# Design review: a minibinder against structural protein P5

Target, structural protein P5: MTRPARGIRNNNPGNIDYNKANNWKGQLPHDPSIEPRFCRFESPAYGIRALMALLRTYQRKYGLKTVSGLIDRWAPTNENNTRAYINGVAKELGVSPTDVISLYDKATTIKLAKAIIRHENGSQPYDEATFEKAWGLL

Starting binder: MLKKILKAKKRIKKIMKRKYNASIKIKLTEEDANFLYFIVKTSKGDIFYFKVNIKTGDIYYKNKKDLR

Here is the predicted structure of the unmutated complex.
């Protein structure tokens, strides 16, 4: 029995870990019998909003302004190659991995979110209207 | 799928021995269309979360203390 990708099922395509200290906009109450590790959101727009907001937090908290810096902080440790992930994301955005990007530029933020979602879940199933709604919820 | 799970466990053991010199217990906790998810506990009490892409075999992991 194949379940939808975990992040898609949770409306949490960034796979943001549940932390009782956090209260994300649109976050559902934690229920370990449903999902013991990750946040669940009431809609995809809220989950995508949380992903975008967390990226801004990483930029503010760690001073990370490039695809290389943001993905390196975002990605878990892997055996294969974070460089390939970084390069793929940078290519999708049309920048070099070390170009400074703004998470207050809508097009850039949405492209970055789409690339992260694809990498985290194995697919990016959301339409543009969903990203537009998420952006408006920031 | 069982063969892929056993292969993933073998690879996880190698990573944990190489990187952390650690004896471990591995539990498959979730499976979805794209990934196998494991909890890994070391003899010292550390907890790691592993995610293995079913198609590519790519392995991602994070110490519980370093969660997003």
């Amino acid at each position: 029995m194949t379940r939808p990708a975990r992040g898609i099922r949770n409306n949490n395509p960034g796979n943001i870990d549940y932390n009782k200290a956090n209260n994300w906009k649109g976050q559902l109450p934690h229920d370990p019998s449903i999902e013991p590790r990750f946040c669940r959101f009431e809609s995809p727009a809220y989950g995508i909003r949380a992903l975008m907001a967390l990226l801004r937090t990483y930029q503010r908290k760690y001073g990370l302004k490039t695809v290389s810096g943001l993905i390196d902080r975002w990605a878990p440790t892997n055996e294969n190659n974070t460089r390939a992930y970084i390069n793929g994301v940078a290519k999708e955005l049309g920048v070099s991995p070390t170009d400074v990007i703004s998470l207050y530029d809508k097009a850039t933020t949405i492209k970055l979110a789409k690339a992260i979602i694809r990498h985290e879940n194995g697919s990016q199933p959301y339409d543009e209207a969903t990203f537009e709604k998420a952006w408006g919820l920031l | 799928m069982l063969k892929k799970i056993l292969k993933a466990k073998k690879r996880i053991k190698k990573i944990m021995k190489r990187k952390y010199n650690a004896s471990i217990k591995i539990k498959l906790t979730e499976e979805d269309a794209n990934f196998l998810y494991f909890i890994v506990k070391t003899s010292k009490g550390d907890i790691f979360y592993f995610k293995v892409n079913i198609k590519t075999g790519d392995i991602y992991y994070k110490n519980k203390k370093d969660l997003r």

All structures and binding outcomes described here were computational predictions, and none was measured.

## Step 1: Y37W

Binder Tyr37, on strand 2, rested against target Arg6. Swapping it for tryptophan was predicted to improve binding, and this variant became the reference, the design against which further swaps were judged. Trp37 kept Arg6 and also reached target Phe38, so the larger ring probably covered more of this patch.

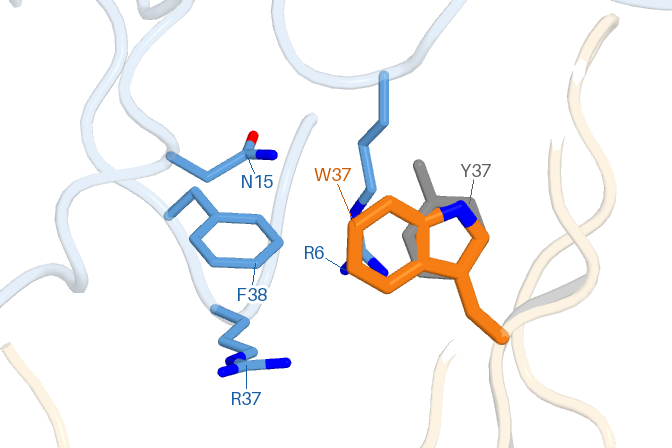
Y37W, with the old side chain in gray, the new one in orange, and target Arg6, Asn15, Arg37 and Phe38 in blue. In every panel, a dashed line is a polar contact in that particular model; only those that persist from model to model count as bonds in the text.

## Step 2: Y60W

On strand 4, binder Tyr60 touched target Pro76 and His119. Tryptophan left predicted binding about level, and the reference stood. Trp60 retained Pro76 but exchanged His119 for target Asn78, Asn81, Thr82 and Tyr85, apparently an even trade.

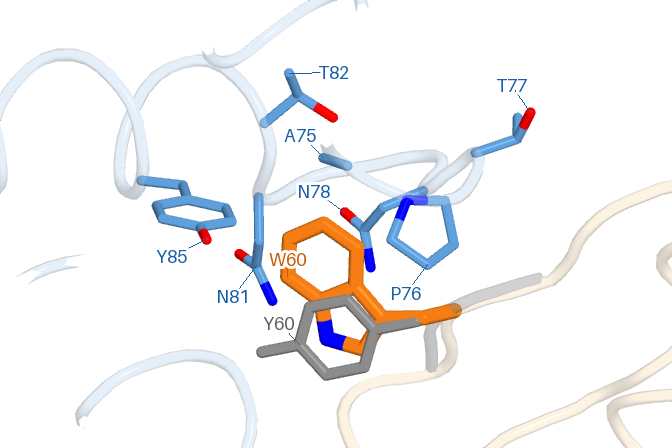
Y60W among target residues including Pro76, Asn78, Asn81, Thr82 and Tyr85.

## Step 3: F35K

Binder Phe35, on strand 2, lay across target Glu120, Asn121 and Gly122. Lysine made little difference to predicted binding and was not kept. A hydrogen bond to the Glu120 backbone replaced the ring's packing, while contacts elsewhere came and went, perhaps cancelling out.

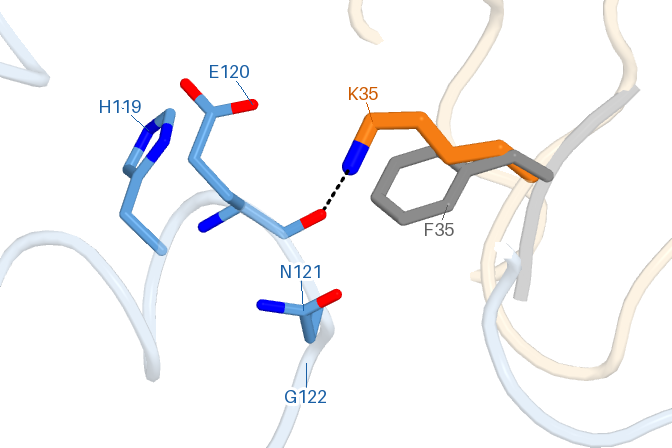
F35K beside target His119, Glu120, Asn121 and Gly122.

## Step 4: N34S

Binder loop residue Asn34 hydrogen-bonded to the backbone of target Asn121. With serine, predicted binding was essentially unchanged, so Asn34 stayed. Ser34 made the same bond, suggesting that either small polar side chain sufficed.

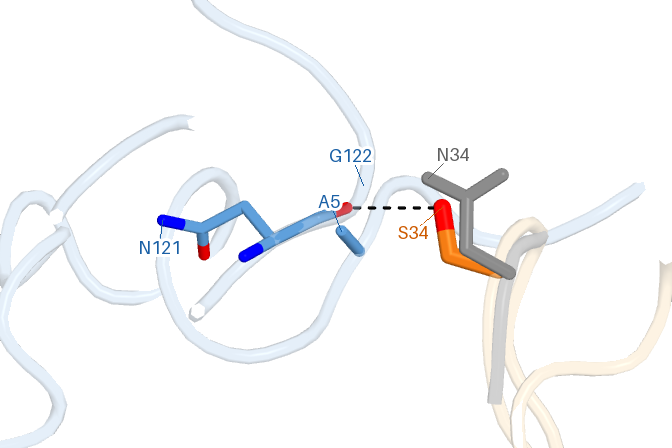
N34S near target Ala5, Asn121 and Gly122.

## Step 5: D32M

On strand 1, binder Asp32 touched target Ala5 and hydrogen-bonded to the backbone of target Arg6. Methionine was predicted to impair binding and was dropped. It lay against target Arg3, Ala5, Arg6 and Arg9 but lacked the hydrogen bond, and binder Asn34 lost its own bond to target Asn121. Broader packing seemingly could not replace a polar, negatively charged anchor among arginines.

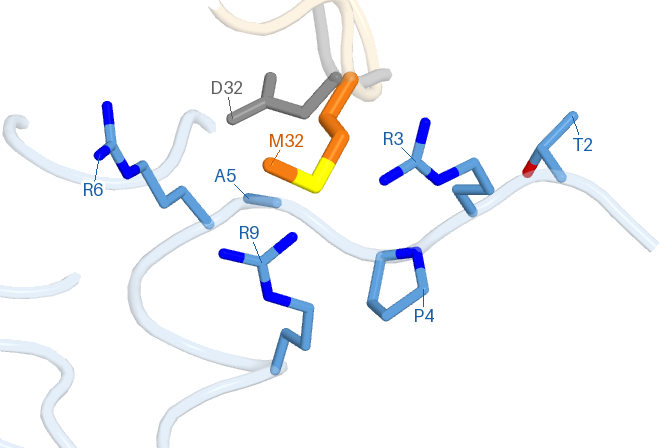
D32M with target Thr2 through Arg6 and Arg9.

## Step 6: Y60T/Y61A

On binder strand 4, Tyr60 contacted target Pro76 and His119, and Tyr61 met target Asn78. Removing both rings had little predicted effect, and the reference was retained. Thr60 made no lasting contact and Ala61 only grazed target Thr77 and Asn78, while binder Arg68 picked up target Leu54. The rings appeared dispensable, at least when replaced together.

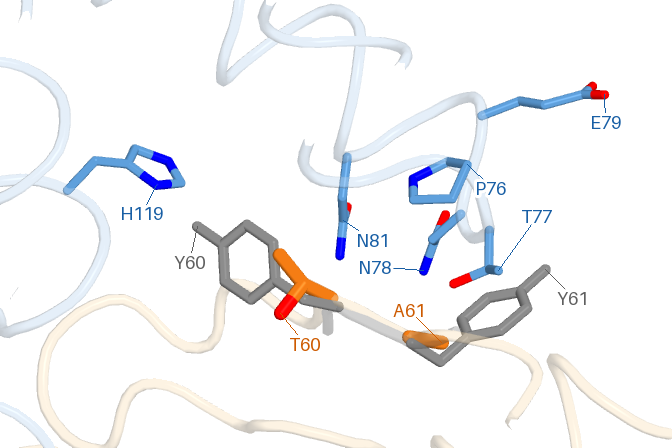
Y60T/Y61A with target Pro76 through Glu79, Asn81 and His119.

## Step 7: D32T

Binder Asp32, which sat against target Ala5 and bonded to the Arg6 backbone, was next replaced by threonine. This was predicted to impair binding, so aspartate remained. Thr32 touched only target Arg3. As with methionine, the charge and backbone bond were gone and binder Glu30 sat near the like-charged target Glu35, any of which may have contributed.

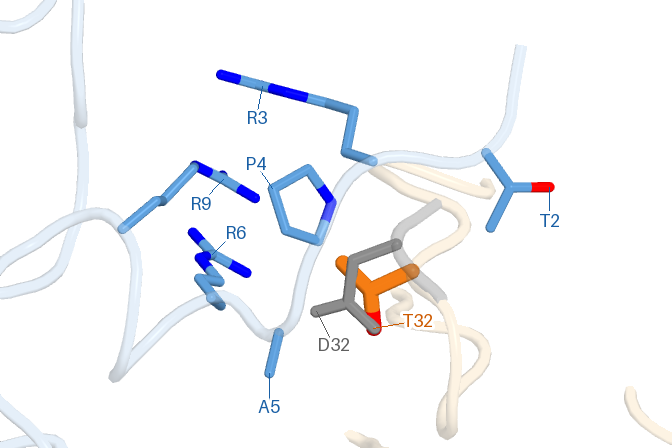
D32T with target Thr2 through Arg6 and Arg9.

## Step 8: Y49Q/D58K

Binder Tyr49, on strand 3, leaned on target Arg37, while Asp58, on strand 4, just brushed target Asn81. Together the swaps were predicted to impair binding, and neither was kept. Gln49 still met Arg37, and Lys58 had no stable partner. Losing the ring or adding positive charge could have been responsible, but the contacts did not settle it.

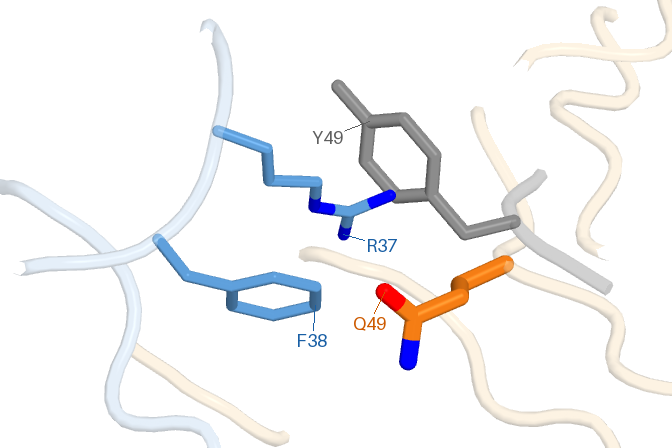
Y49Q beside target Arg37 and Phe38.

## Step 9: F35M

Methionine replaced binder Phe35, whose ring covered target Glu120, Asn121 and Gly122. Predicted binding held steady, and the reference did not change. Met35 touched only Asn121. Like lysine earlier, it suggested that this position did not require a ring.

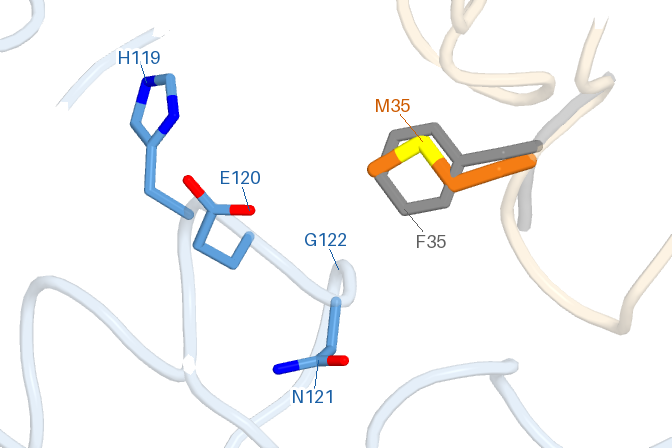
F35M beside target His119, Glu120, Asn121 and Gly122.

## Step 10: Y49F/D66G

Binder Tyr49 lay against target Arg37, whereas binder loop residue Asp66 had no persistent contact. The pair was predicted to be roughly neutral and was not carried forward. Phe49 preserved the Arg37 contact and Gly66 remained unengaged, so the tyrosine hydroxyl probably mattered little.

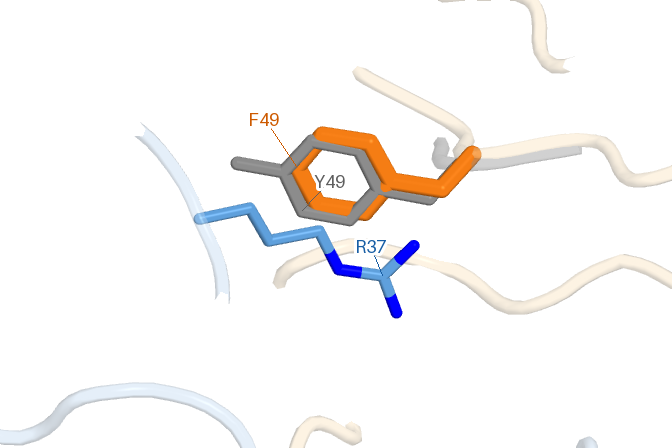
Y49F beside target Arg37.

## Step 11: A33Y

Binder loop residue Ala33 shared a backbone-to-backbone hydrogen bond with target Arg3. Tyrosine here was predicted to impair binding and was set aside. Tyr33 kept that bond and added nothing. Its bulk may have suited the loop poorly, though the contacts showed no clear cause.

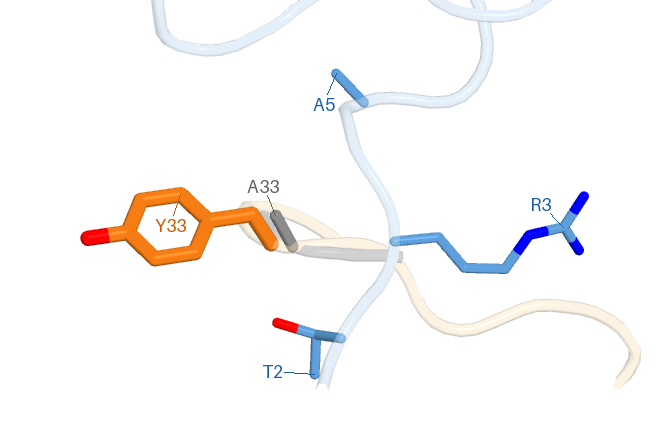
A33Y near target Thr2, Arg3 and Ala5.

## Step 12: K62R

On strand 4, binder Lys62 touched target Pro76. The swap to arginine was predicted to improve binding and joined Trp37 in the reference. Arg62 kept Pro76 and hydrogen-bonded to the backbone of target Trp74, while the backbone of binder Arg68 gained a bond to target Asp17. These bonds plausibly outweighed the repulsion expected from nearby target Arg37 and Arg73.

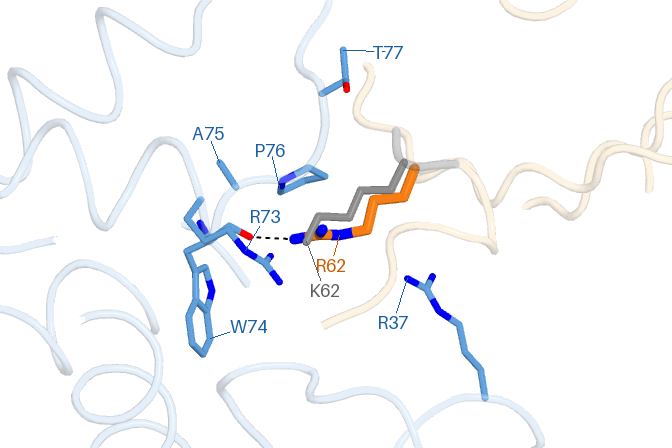
K62R with target Arg37 and Arg73 through Thr77.

## Step 13: R68G

The binder's C-terminal Arg68 formed a salt bridge with target Glu120, hydrogen-bonded to the backbones of target Asn15 and Trp74, and lay against Trp74. Its own backbone bonded to target Asp17, and its charge sat near target Arg37. Glycine was predicted to impair binding, so arginine stayed. Gly68 held no lasting contact, and the loss of that polar network was the likely cause.

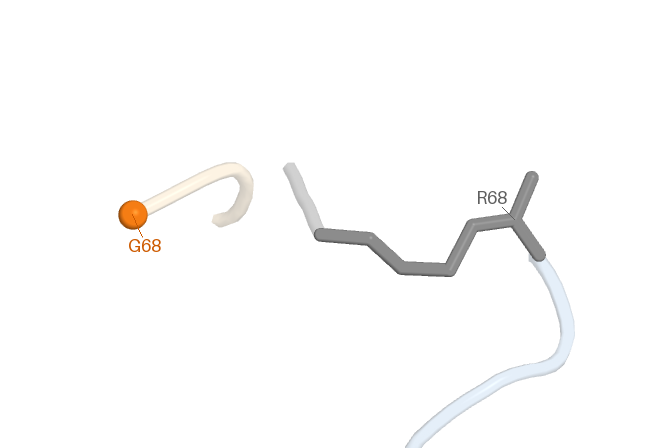
R68G, with the old binder laid onto the new pose and no target residue close enough to draw.

## Step 14: E31I/A33E

Binder Glu31, on strand 1, only skimmed target Arg3, to which Ala33 was bonded backbone to backbone. The combination was predicted to improve binding and became the reference. Ile31 remained peripheral, while Glu33 kept the Arg3 bond, touched target Pro4 and Ala5, and hydrogen-bonded to the Ala5 backbone. Those additions, which tyrosine had not made, offered a possible explanation, but neither swap was tested alone.

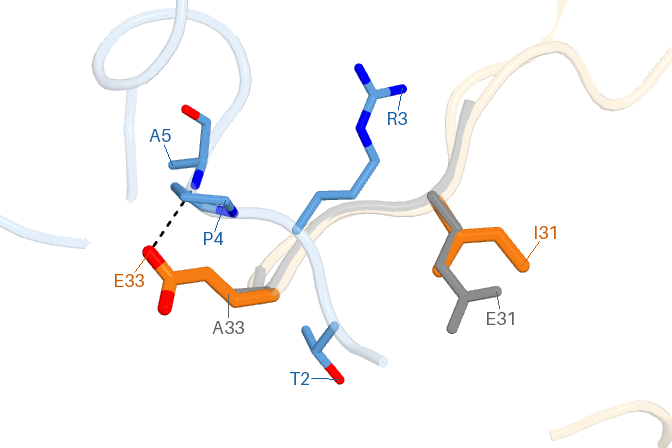
E31I/A33E along target Thr2, Arg3, Pro4 and Ala5.

## Step 15: K19R

On helix 1, binder Lys19 made only glancing contact with target Thr77 and Glu79. Arginine produced no appreciable change in predicted binding and was not adopted. Arg19 merely grazed target Asn78, consistent with a peripheral position, although binder Ile59 lost its backbone bond to target Glu79.

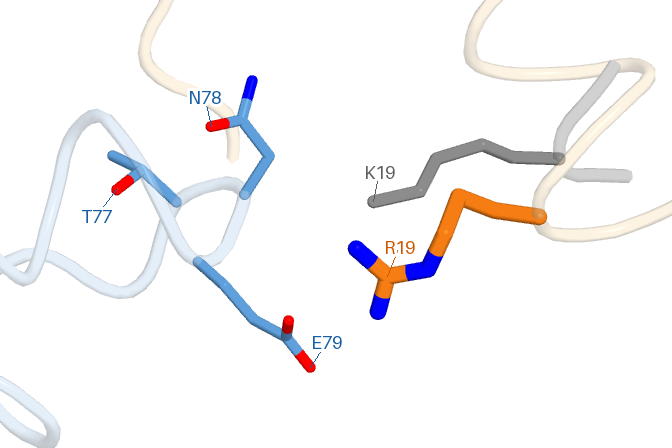
K19R near target Thr77, Asn78 and Glu79.

## Step 16: L67K

Binder loop residue Leu67 rested on target Asp17. Binding was predicted to be much the same with lysine, and leucine was retained. Lys67 touched Asp17 without forming a salt bridge, which may explain why the complementary charge brought no benefit.

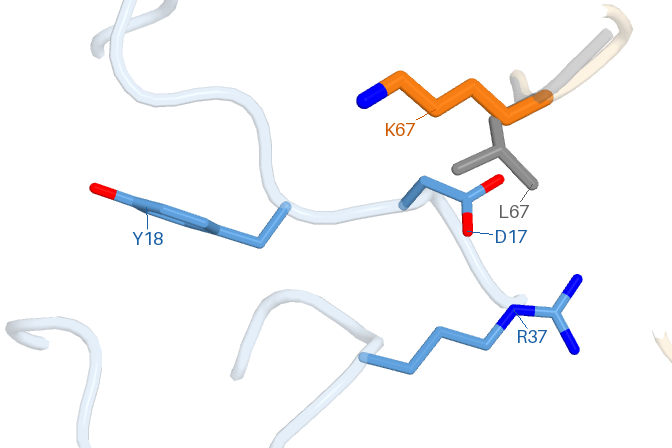
L67K near target Asp17, Tyr18 and Arg37.

## The best design

The reference from step 14, carrying E31I/A33E/Y37W/K62R, ranked highest in the series. Together these swaps were predicted to improve binding greatly over the start, and the interface was modelled with confidence.

Final binder: MLKKILKAKKRIKKIMKRKYNASIKIKLTEIDENFLWFIVKTSKGDIFYFKVNIKTGDIYYRNKKDLR

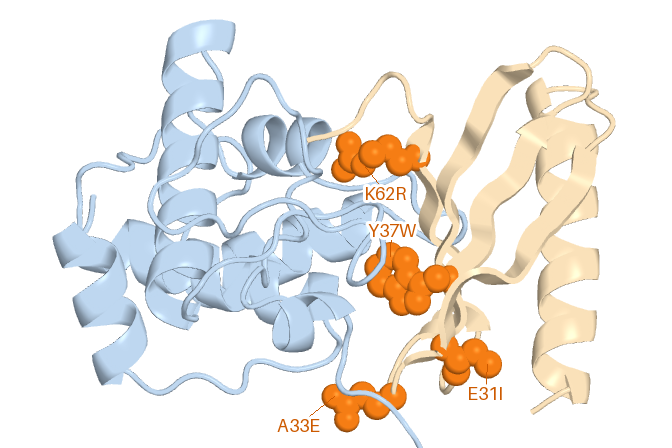
The final complex, with the target in pale blue, the binder in pale orange and the side chains changed by E31I/A33E/Y37W/K62R as orange spheres.

## What this target wants from a binder

The predictions favored side chains that hydrogen-bonded to the target's backbone. Along its arginine-rich N-terminal stretch, these were acidic: binder Asp32 and, in combination with Ile31, Glu33. Binder Glu30, never varied, added salt bridges to target Arg3, Arg6 and Arg9. Around target Trp74, the favored residues were binder Arg62 and Arg68, the latter also pairing with target Glu120.

Tryptophan was preferred at binder position 37, spanning target Arg6 and Phe38, and a ring at 49 remained the cautious choice against target Arg37. Binder strand 4 paired with the backbone of target Thr77 and Glu79, while the untested salt bridges from binder Arg18 and Lys51 reached target Glu79 and Glu120, respectively. Binder positions 19, 34, 35, 60, 61, 66 and 67 tolerated the swaps tried without gaining from them.

The predictions argued against methionine or threonine at binder position 32, tyrosine at 33, glycine at 68 and the Y49Q/D58K pair. Touching more of the target was not enough by itself, particularly when a polar anchor was given up in exchange.